The target was a GWxTD domain-containing protein from Candidatus Chrysopegis kryptomonas, of which the sequence used may represent a single domain. The binding site spanned several strands, their neighbouring loops and a helical segment, and the binder was a nanobody of 117 residues. Every structure and every effect on binding described here was computed rather than measured.

Target sequence: MYSKLKGVDAKRRFLGLFWAKRGGVEFRRKYLDRVQQANEKFTTRFAPGWKTDRGRVYIIYGPPDDVERYPYTENMKPYEIWHYYNLQGGVIFVFGDRTGFGSYELLHSTLVGEVKNQDWMYLLMQR

Starting nanobody sequence: QVQLQESGGGLVQPGGSLRLSCAASGSTAGISLMGWYRQAPGKQRELVAAIFRRGLTVYADSVKGRFTISRDNAKNTVYLQMNSLKPEDTAVYYCTAQKDGSTIEYWGQGTQVTVSS

This is the structural model for those sequences.
């Protein structure tokens, strides 16, 4: 039993040391739980959920407090607006499916340090 | 199930102003997006402005700085203040509403706005 875990145990020790620098074991557990949830929620035909823009935001900042979904709006491609009420006093992330294939991209956020595009609506308009 | 009633359209001179109103009634719970589209004769219907439940606004480039969308959530009513009107703003203006997660868009019957030269 112990010899079968040697490679897995080394990977777990590496991850433990990495997350100890970022806030200890509880932070690592949250991170791994979020990766699993991102894969369940945002996996597409083209990428596992943790590699998607929605997955990244979910993993880094956690589940949103509220999600507005617009799968069909006249003359616009599908999009979602994620709300975080307690992050920086309240921020949003706008994700859009500009290709139409279910691959939602981060188009805009009000969070300091994230991409900003105040004219994000034009990126969603059908041309 | 949701009824939208527009008002405030009419004839106005270039440079003038109009204020459109649209009241939602019926099963209004869950309305998150309200907005205005317009269609001129022979043209495709286009988004003019939209406002989300929490106050985020978006505008077509052709109306930025001239039009202001606002919303009274208690009255389930959306407004479009149209200033510095131009002949190219002449169109039928349609109020729209959409509930969170729905593929159904609700539409008003439209109100005519005419900007005479």
């Amino acid at each position: 039993m112990y010899s079968k875990l040697k490679g897995v145990d080394a990977k777990r020790r590496f991850l433990g040391l990495f997350w100890a620098k970022r806030g200890g074991v509880e932070f690592r557990r949250k991170y791994l739980d979020r990766v699993q949830q991102a894969n369940e929620k945002f996996t597409t035909r083209f990428a596992p959920g943790w590699k998607t823009d929605r997955g990244r935001v979910y993993i880094i900042y956690g589940p949103p407090d509220d999600v507005e979904r617009y799968p069909y709006t006249e003359n616009m491609k599908p999009y979602e607006i994620w709300h975080y009420y307690n992050l920086q006093g309240g921020v949003i992330f706008v994700f859009g499916d500009r290709t139409g294939f279910g691959s939602y991209e981060l188009l805009h956020s009000t969070l300091v340090g994230e991409v900003k595009n105040q004219d994000w609506m034009y990126l969603l308009m059908q041309r | 199930q949701v009824q939208l009633q527009e008002s405030g359209g009419g004839l106005v001179q270039p440079g003038g102003s109009l204020r459109l109103s649209c009241a939602a009634s019926g099963s209004t719970a869950g309305i998150s997006l309200m907005g205005w589209y317009r269609q001129a004769p022979g043209k495709q219907r286009e988004l003019v402005a939209a406002i989300f439940r929490r106050g985020l606004t978006v505008y077509a480039d052709s109306v930025k700085g001239r039009f202001t969308i606002s919303r009274d959530n208690a009255k389930n009513t959306v407004y479009l203040q149209m200033n510095s009107l131009k002949p190219e703003d002449t169109a039928v203006y349609y109020c729209t509403a959409q509930k969170d997660g729905s593929t159904i868009e609700y539409w008003g019957q439209g109100t005519q706005v005419t900007v005479s030269s």

Residues are numbered sequentially along each chain, without an antibody numbering scheme. In the starting model, the nanobody's CDR1 and CDR3 loops lay along the target stretch from Arg69 to Glu74. CDR2 reached from the target's Asp66 across a largely hydrophobic surface to the helical segment containing Trp120, Met121 and Tyr122, with framework residues adding contacts on either side. Each round edited the best design so far, called the incumbent, and was judged against it.

## Round 1: positions 54 and 102

The variant combining arginine 54 to lysine in CDR2 with serine 102 to proline in CDR3 was predicted to lose much of its affinity. The binder's Arg54 had formed a salt bridge with the target's Asp66, packed against His83 and Tyr85, and hydrogen-bonded to Tyr85. Ser102 had only grazed the target's Pro71 and Tyr72.

The variant could not be placed reliably on the target, so its contacts were unknown. Lysine keeps the charge but lacks arginine's flat guanidinium group, and proline restricts a loop's backbone. Either edit could have been responsible, and neither was kept.

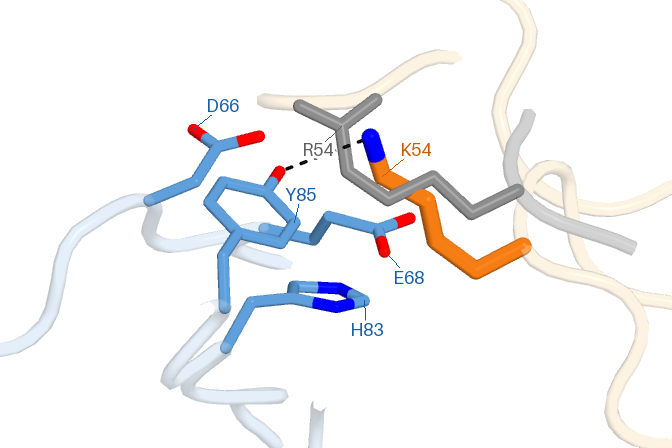
Arginine 54 to lysine near the target's Asp66, His83 and Tyr85, with the old side chain in gray, the new one in orange and target residues in blue. Only one of the repeated predictions is pictured each time, with dashes for its possible hydrogen bonds; the discussion ignores those that don't recur across predictions.

## Round 2: position 52

With phenylalanine 52 to arginine, the binder was expected to bind far less readily. Phe52, in CDR2, had rested against the target's Tyr70, Tyr79, Ile81 and Trp120. No dependable model of the new complex emerged, but exchanging a ring for a charged chain in such nonpolar surroundings probably cost both packing and hydration. The starting design remained the incumbent.

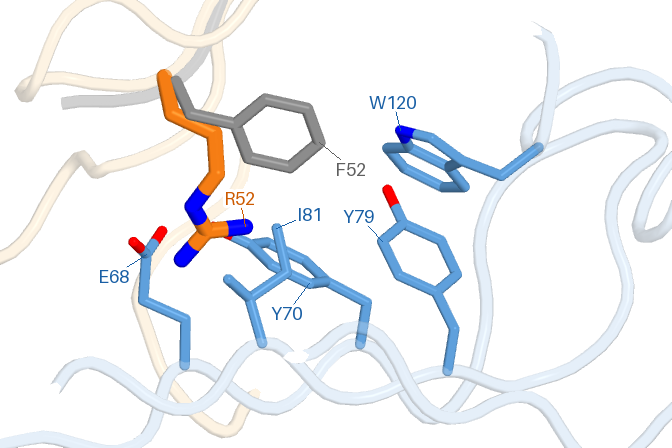
Phenylalanine 52 to arginine, laid onto the earlier design's pose, among the target's Tyr70, Tyr79, Ile81 and Trp120.

## Round 3: positions 54 and 56

Arginine 54 to asparagine, together with leucine 56 to isoleucine, gave a much worse predicted binder. In CDR2, Arg54 had engaged the target's Asp66, His83 and Tyr85, while Leu56 had packed against its Ile92. Asparagine is shorter and uncharged, and isoleucine branches closer to the backbone than leucine. The variant's placement was too uncertain to show whether either difference mattered, and the pair was discarded.

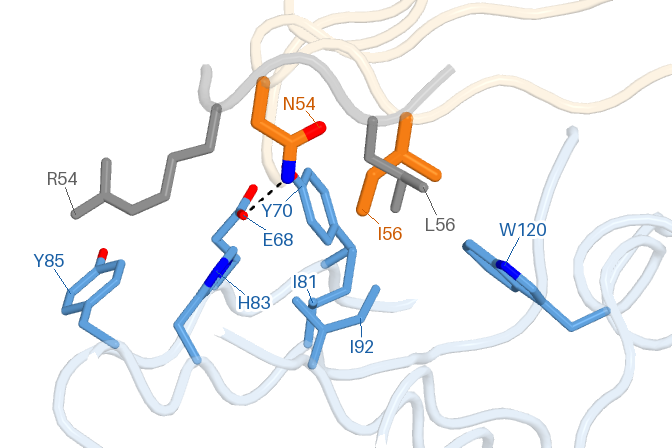
Arginine 54 to asparagine and leucine 56 to isoleucine, with the target's His83, Tyr85, Ile81 and Ile92.

## Round 4: position 101

Under glycine 101 to methionine, the predicted interface became weaker. Gly101, in CDR3, had made a backbone-to-backbone hydrogen bond with the target's Arg69. Glycine can adopt backbone angles unfavorable to other residues, so methionine may have disturbed the loop shape behind this bond. With no trustworthy pose, this remained an inference. Glycine was retained.

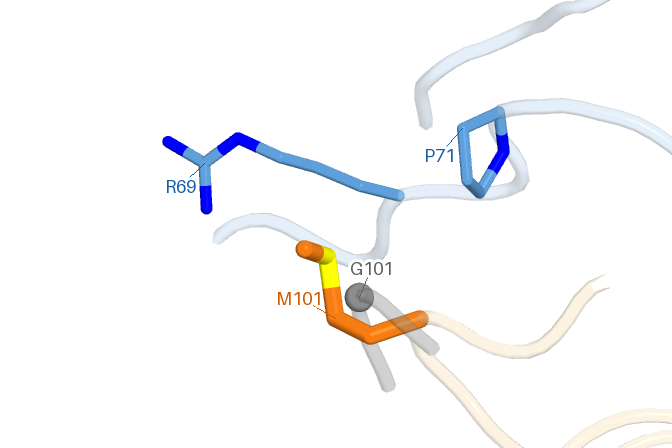
Glycine 101 to methionine beside the target's Arg69 and Pro71.

## Round 5: positions 52 and 100

Benchmarked against the incumbent, the variant carrying phenylalanine 52 to isoleucine and aspartate 100 to asparagine ranked lower for predicted binding. Phe52 had lain in the target's aromatic cluster, and Asp100, in CDR3, had hydrogen-bonded to the backbone of the target's Arg69. Isoleucine gave up the ring and asparagine the charge. Their effects could not be separated in this round, the binding mode was unresolved, and both edits were dropped.

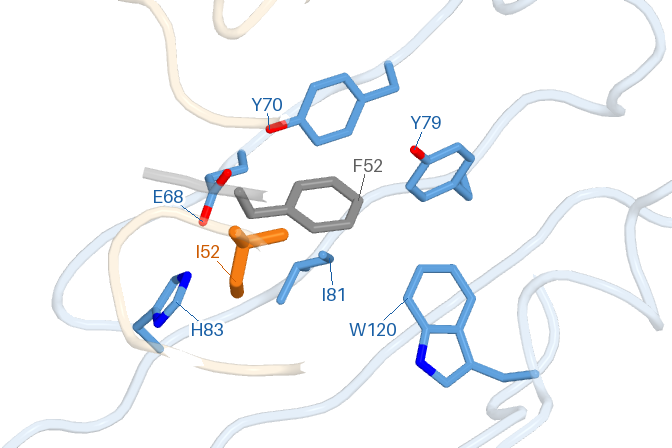
Phenylalanine 52 to isoleucine, with the target's Tyr70, Tyr79, Ile81 and Trp120.

## Round 6: position 52

Phenylalanine 52 to isoleucine, assessed alone, brought a large loss in predicted affinity and was rejected. Again the complex could not be modelled with confidence. Since both arginine and isoleucine had fared badly, the target's Tyr70, Tyr79, Ile81 and Trp120 appeared to need a broad ring, with hydrophobicity alone being insufficient. The milder loss in round 5 hinted that Asn100 had offset some of the damage, although both models were uncertain.

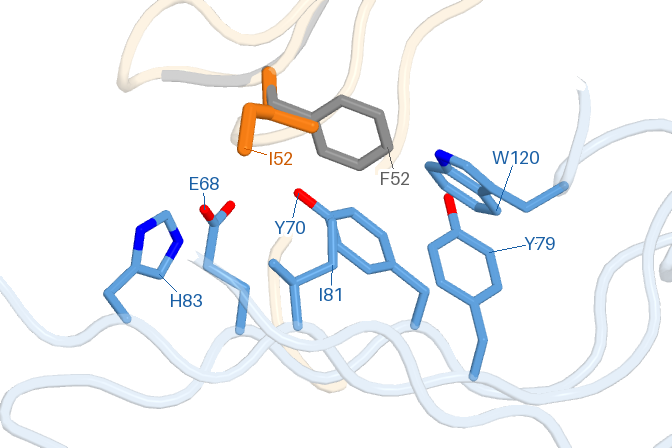
Phenylalanine 52 to isoleucine as a single edit, facing the target's Tyr70, Tyr79, Ile81 and Trp120.

## Round 7: positions 29 and 58

The variant with alanine 29 to serine and valine 58 to phenylalanine was predicted to gain substantially in affinity. Position 29, in CDR1, made no consistent contact before or after. In CDR2, Val58 had packed against the target's Trp120 and Met121, whereas Phe58 lay against Met121, Tyr122 and Met125.

Flexible methionine side chains fit well around aromatic rings, which made Phe58 the likelier source of the gain, though it was not tested alone here. This variant became the incumbent, with both edits carried forward.

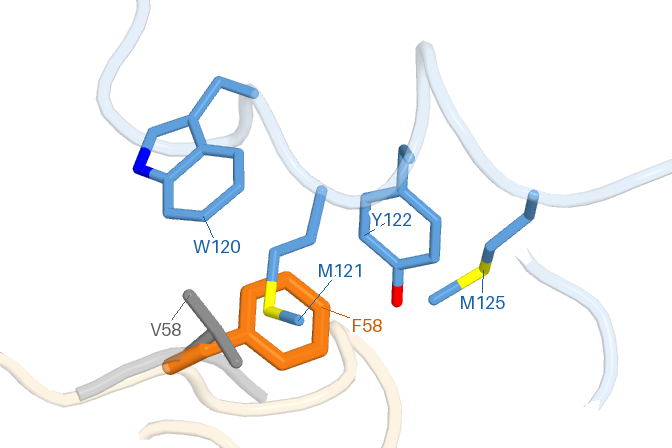
Valine 58 to phenylalanine beside the target's Trp120, Met121, Tyr122 and Met125.

## Round 8: position 59

After tyrosine 59 to tryptophan, the binder was expected to bind less readily. Both the old and the new CDR2 side chain merely brushed the target's Tyr122, so the larger ring added no useful packing. The contacts did not explain the loss, and the incumbent stood.

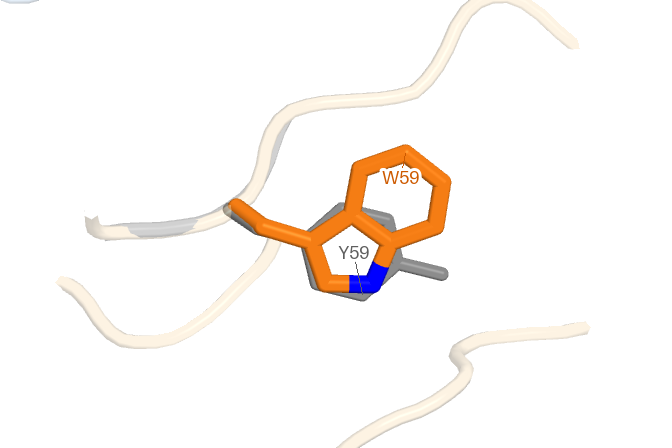
Tyrosine 59 to tryptophan, with no target residue close enough to be drawn.

## Round 9: position 102

Serine 102 to valine yielded a worse predicted binder and was set aside. Ser102 had sat at the fringe of the target's Arg69, Pro71 and Tyr72, and valine made only slight contact with Pro71. Such marginal contacts offered little explanation, although a branched side chain might have altered the shape of CDR3.

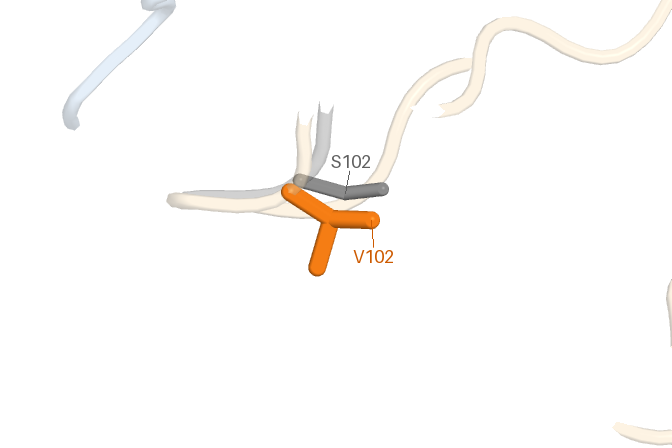
Serine 102 to valine, with no target residue near enough to appear.

## Round 10: positions 59 and 100

With tyrosine 59 to glutamine and aspartate 100 to threonine, the modelled interface grew stronger. Gln59, like the tyrosine, scarcely reached the target's Tyr122. Thr100 preserved the hydrogen bond to the backbone of the target's Arg69 and added packing against Glu68. Elsewhere, the binder's Ser32 gained a hydrogen bond to Glu68, and its Phe52 picked up a contact with the target's Met121 while its Leu47 lost one.

Removing a negative charge near Glu68 plausibly eased the loop's approach, in keeping with the hint from round 5. The credit nevertheless belonged to the pair, and both edits entered the new incumbent.

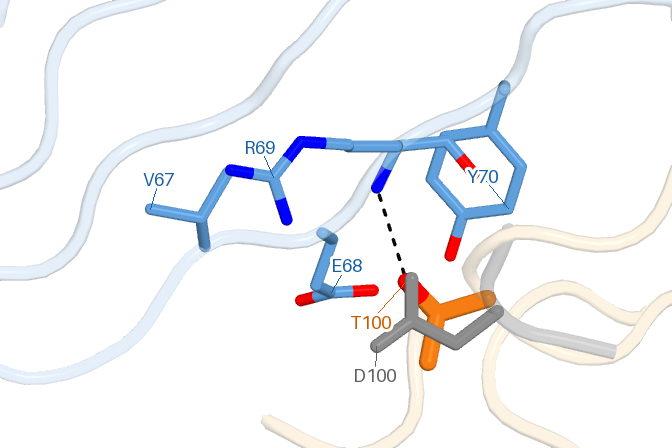
Aspartate 100 to threonine alongside the target's Val67, Glu68, Arg69 and Tyr70.

## Round 11: position 56

Compared with the incumbent, leucine 56 to valine ranked about equally for predicted binding. Leu56 had packed against the target's Ile92 and Trp120, which the shorter valine hardly reached. The binder's Ala50 meanwhile gained contact with the target's Met121. Either that compensated or the leucine's packing had mattered little. Leucine stayed.

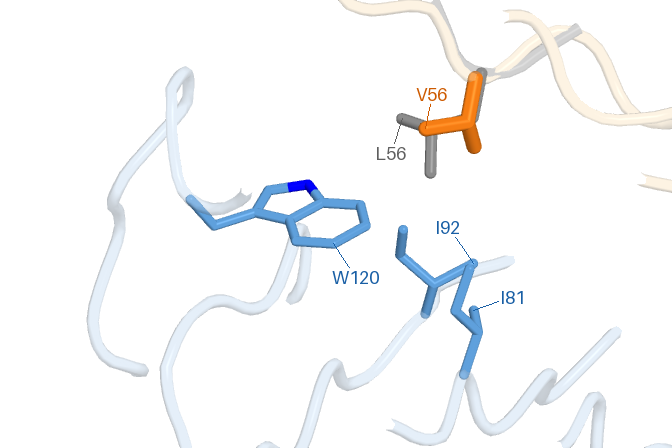
Leucine 56 to valine near the target's Ile81, Ile92 and Trp120.

## Round 12: position 98

Glutamine 98 to arginine, evaluated against the target, showed a loss in predicted affinity. Gln98, in CDR3, had packed against the target's Tyr70 and hydrogen-bonded to Thr73 and the backbone of Tyr72. Arginine kept the backbone bond and packed against Tyr72 and Thr73, but gave up the Thr73 hydrogen bond and the Tyr70 contact.

The binder's Ser32 also lost its bond to the target's Glu68, and its Thr103 no longer packed against Tyr72. The compact amide, which can both donate and accept hydrogen bonds, seemed the better fit and was retained.

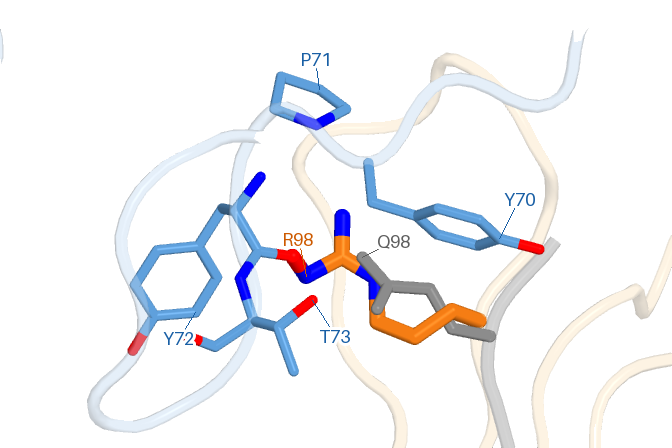
Glutamine 98 to arginine against the target's Tyr70, Pro71, Tyr72 and Thr73.

## Round 13: positions 33 and 54

The variant pairing leucine 33 to phenylalanine with arginine 54 to serine was predicted to keep roughly the incumbent's affinity. In CDR1, Phe33 maintained the leucine's packing against the target's Tyr70 and also reached Met121. Arg54 by now only packed against the target's Tyr85, and serine replaced this with a faint contact to His83. The binder's Gln98 and Glu105 gained packing against the target's Thr73 and Tyr72, respectively.

The edits may have cancelled, or each may have mattered little. Arginine was evidently dispensable in this combination, but the incumbent was unchanged.

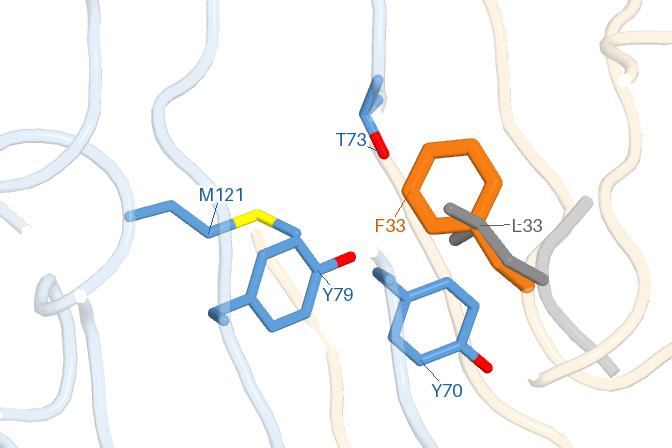
Leucine 33 to phenylalanine among the target's Tyr70, Thr73, Tyr79 and Met121.

## Round 14: positions 58 and 102

Carrying phenylalanine 58 to isoleucine and serine 102 to alanine, the binder was expected to bind much less readily. Ile58 packed against the target's Trp120 and Met121, as valine once had, and lost the ring's contacts with Tyr122 and Met125. Ala102 remained peripheral. The binder's Leu47 regained the target's Met121, but Phe52 lost it, Leu56 lost Trp120, and Ser32 lost its bond to Glu68.

The result mirrored round 7 and supported a role for the ring at 58, although alanine could have contributed to the loss. Neither edit was kept.

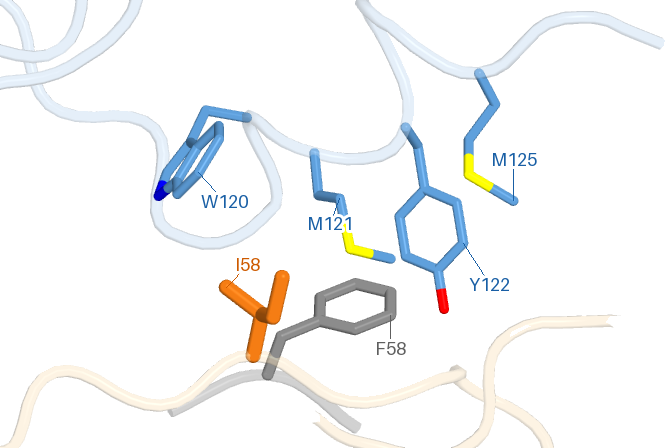
Phenylalanine 58 to isoleucine beside the target's Trp120, Met121, Tyr122 and Met125.

## Round 15: position 33

Leucine 33 to methionine produced a better predicted binder. Met33 still packed against the target's Tyr70 and added a backbone hydrogen bond to it. The binder's Arg53 gained a backbone hydrogen bond to the target's Glu68, Ser32 traded its hydrogen bond to Glu68 for packing, and Leu47 recovered contact with Met121. The framework's Tyr37 lost its hold on the target's Glu74.

The unbranched, flexible side chain may have let CDR1 settle more snugly against the target. This single edit was carried into the new incumbent.

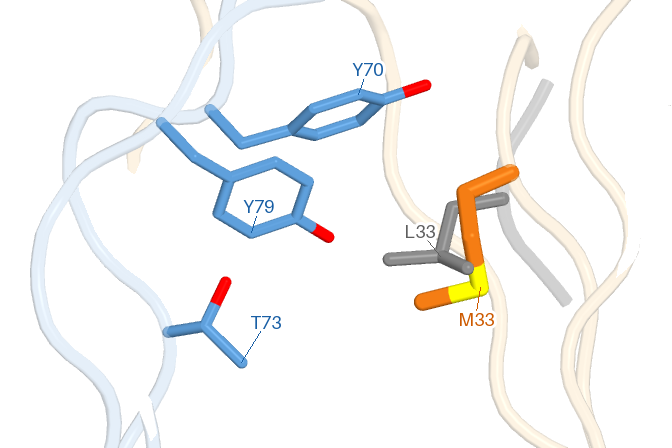
Leucine 33 to methionine near the target's Tyr70, Thr73 and Tyr79.

## Round 16: positions 54 and 102

Under arginine 54 to glutamate and serine 102 to arginine, the predicted interface became neither appreciably stronger nor weaker. Glu54 packed against the target's His83 and Tyr85, where arginine had rested on Tyr85 alone. Arg102 only skimmed the target's Arg69 and Pro71. Tolerance of a charge reversal suggested that a positive charge at 54 was not essential in this design, unless Arg102 had masked a loss. The incumbent was retained.

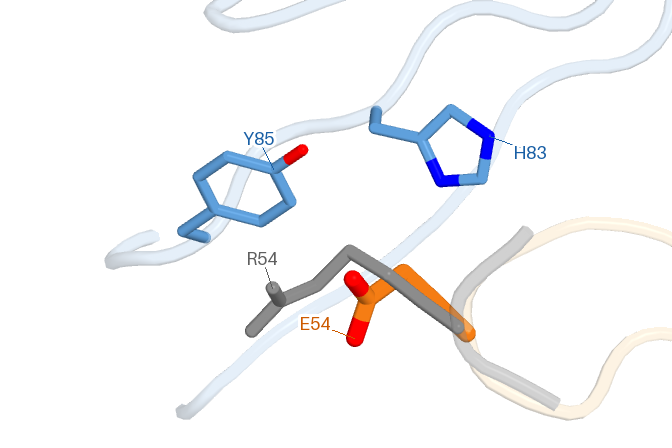
Arginine 54 to glutamate next to the target's His83 and Tyr85.

## What the predictions favored

The best design overall was the incumbent from round 15. It carried alanine 29 to serine, leucine 33 to methionine, valine 58 to phenylalanine, tyrosine 59 to glutamine and aspartate 100 to threonine. It was predicted to bind far better than the starting nanobody, and its interface was modelled with confidence.

Final nanobody sequence: QVQLQESGGGLVQPGGSLRLSCAASGSTSGISMMGWYRQAPGKQRELVAAIFRRGLTFQADSVKGRFTISRDNAKNTVYLQMNSLKPEDTAVYYCTAQKTGSTIEYWGQGTQVTVSS

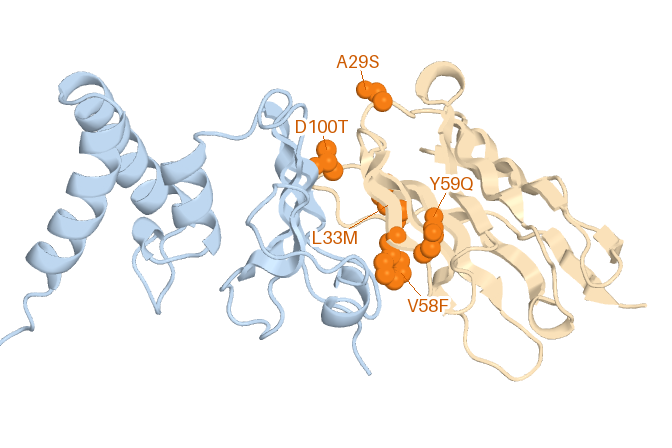
The whole final complex, with the target in pale blue, the binder in pale orange and side chains that differ from the start as orange spheres.

The predictions favored aromatic rings at two CDR2 positions. Phe52 covered the target's Tyr70, Tyr79, Ile81, Trp120 and Met121, and Phe58 covered Met121, Tyr122 and Met125. In CDR1, a flexible methionine at 33 suited the target's Tyr70.

Along the target stretch from Glu68 to Thr73, the models favored small or neutral hydrogen-bonding residues in CDR3: glutamine at 98, glycine at 101 and, with the caveat that it arrived alongside Gln59, threonine at 100. Salt bridges from the binder's Arg53 and Lys64 to the target's Asp66 and Asp119 were present in both the starting and final models, but were never tested. Position 56 accepted a smaller hydrophobic residue, while 54 and 102 gave mixed results that depended on the accompanying edits.

The predictions argued against replacing either phenylalanine with a branched aliphatic residue, placing arginine at 52 or 98, or substituting methionine for Gly101. Tryptophan at 59 and valine at 102, which added hydrophobic bulk with almost no target surface to meet it, were also best avoided.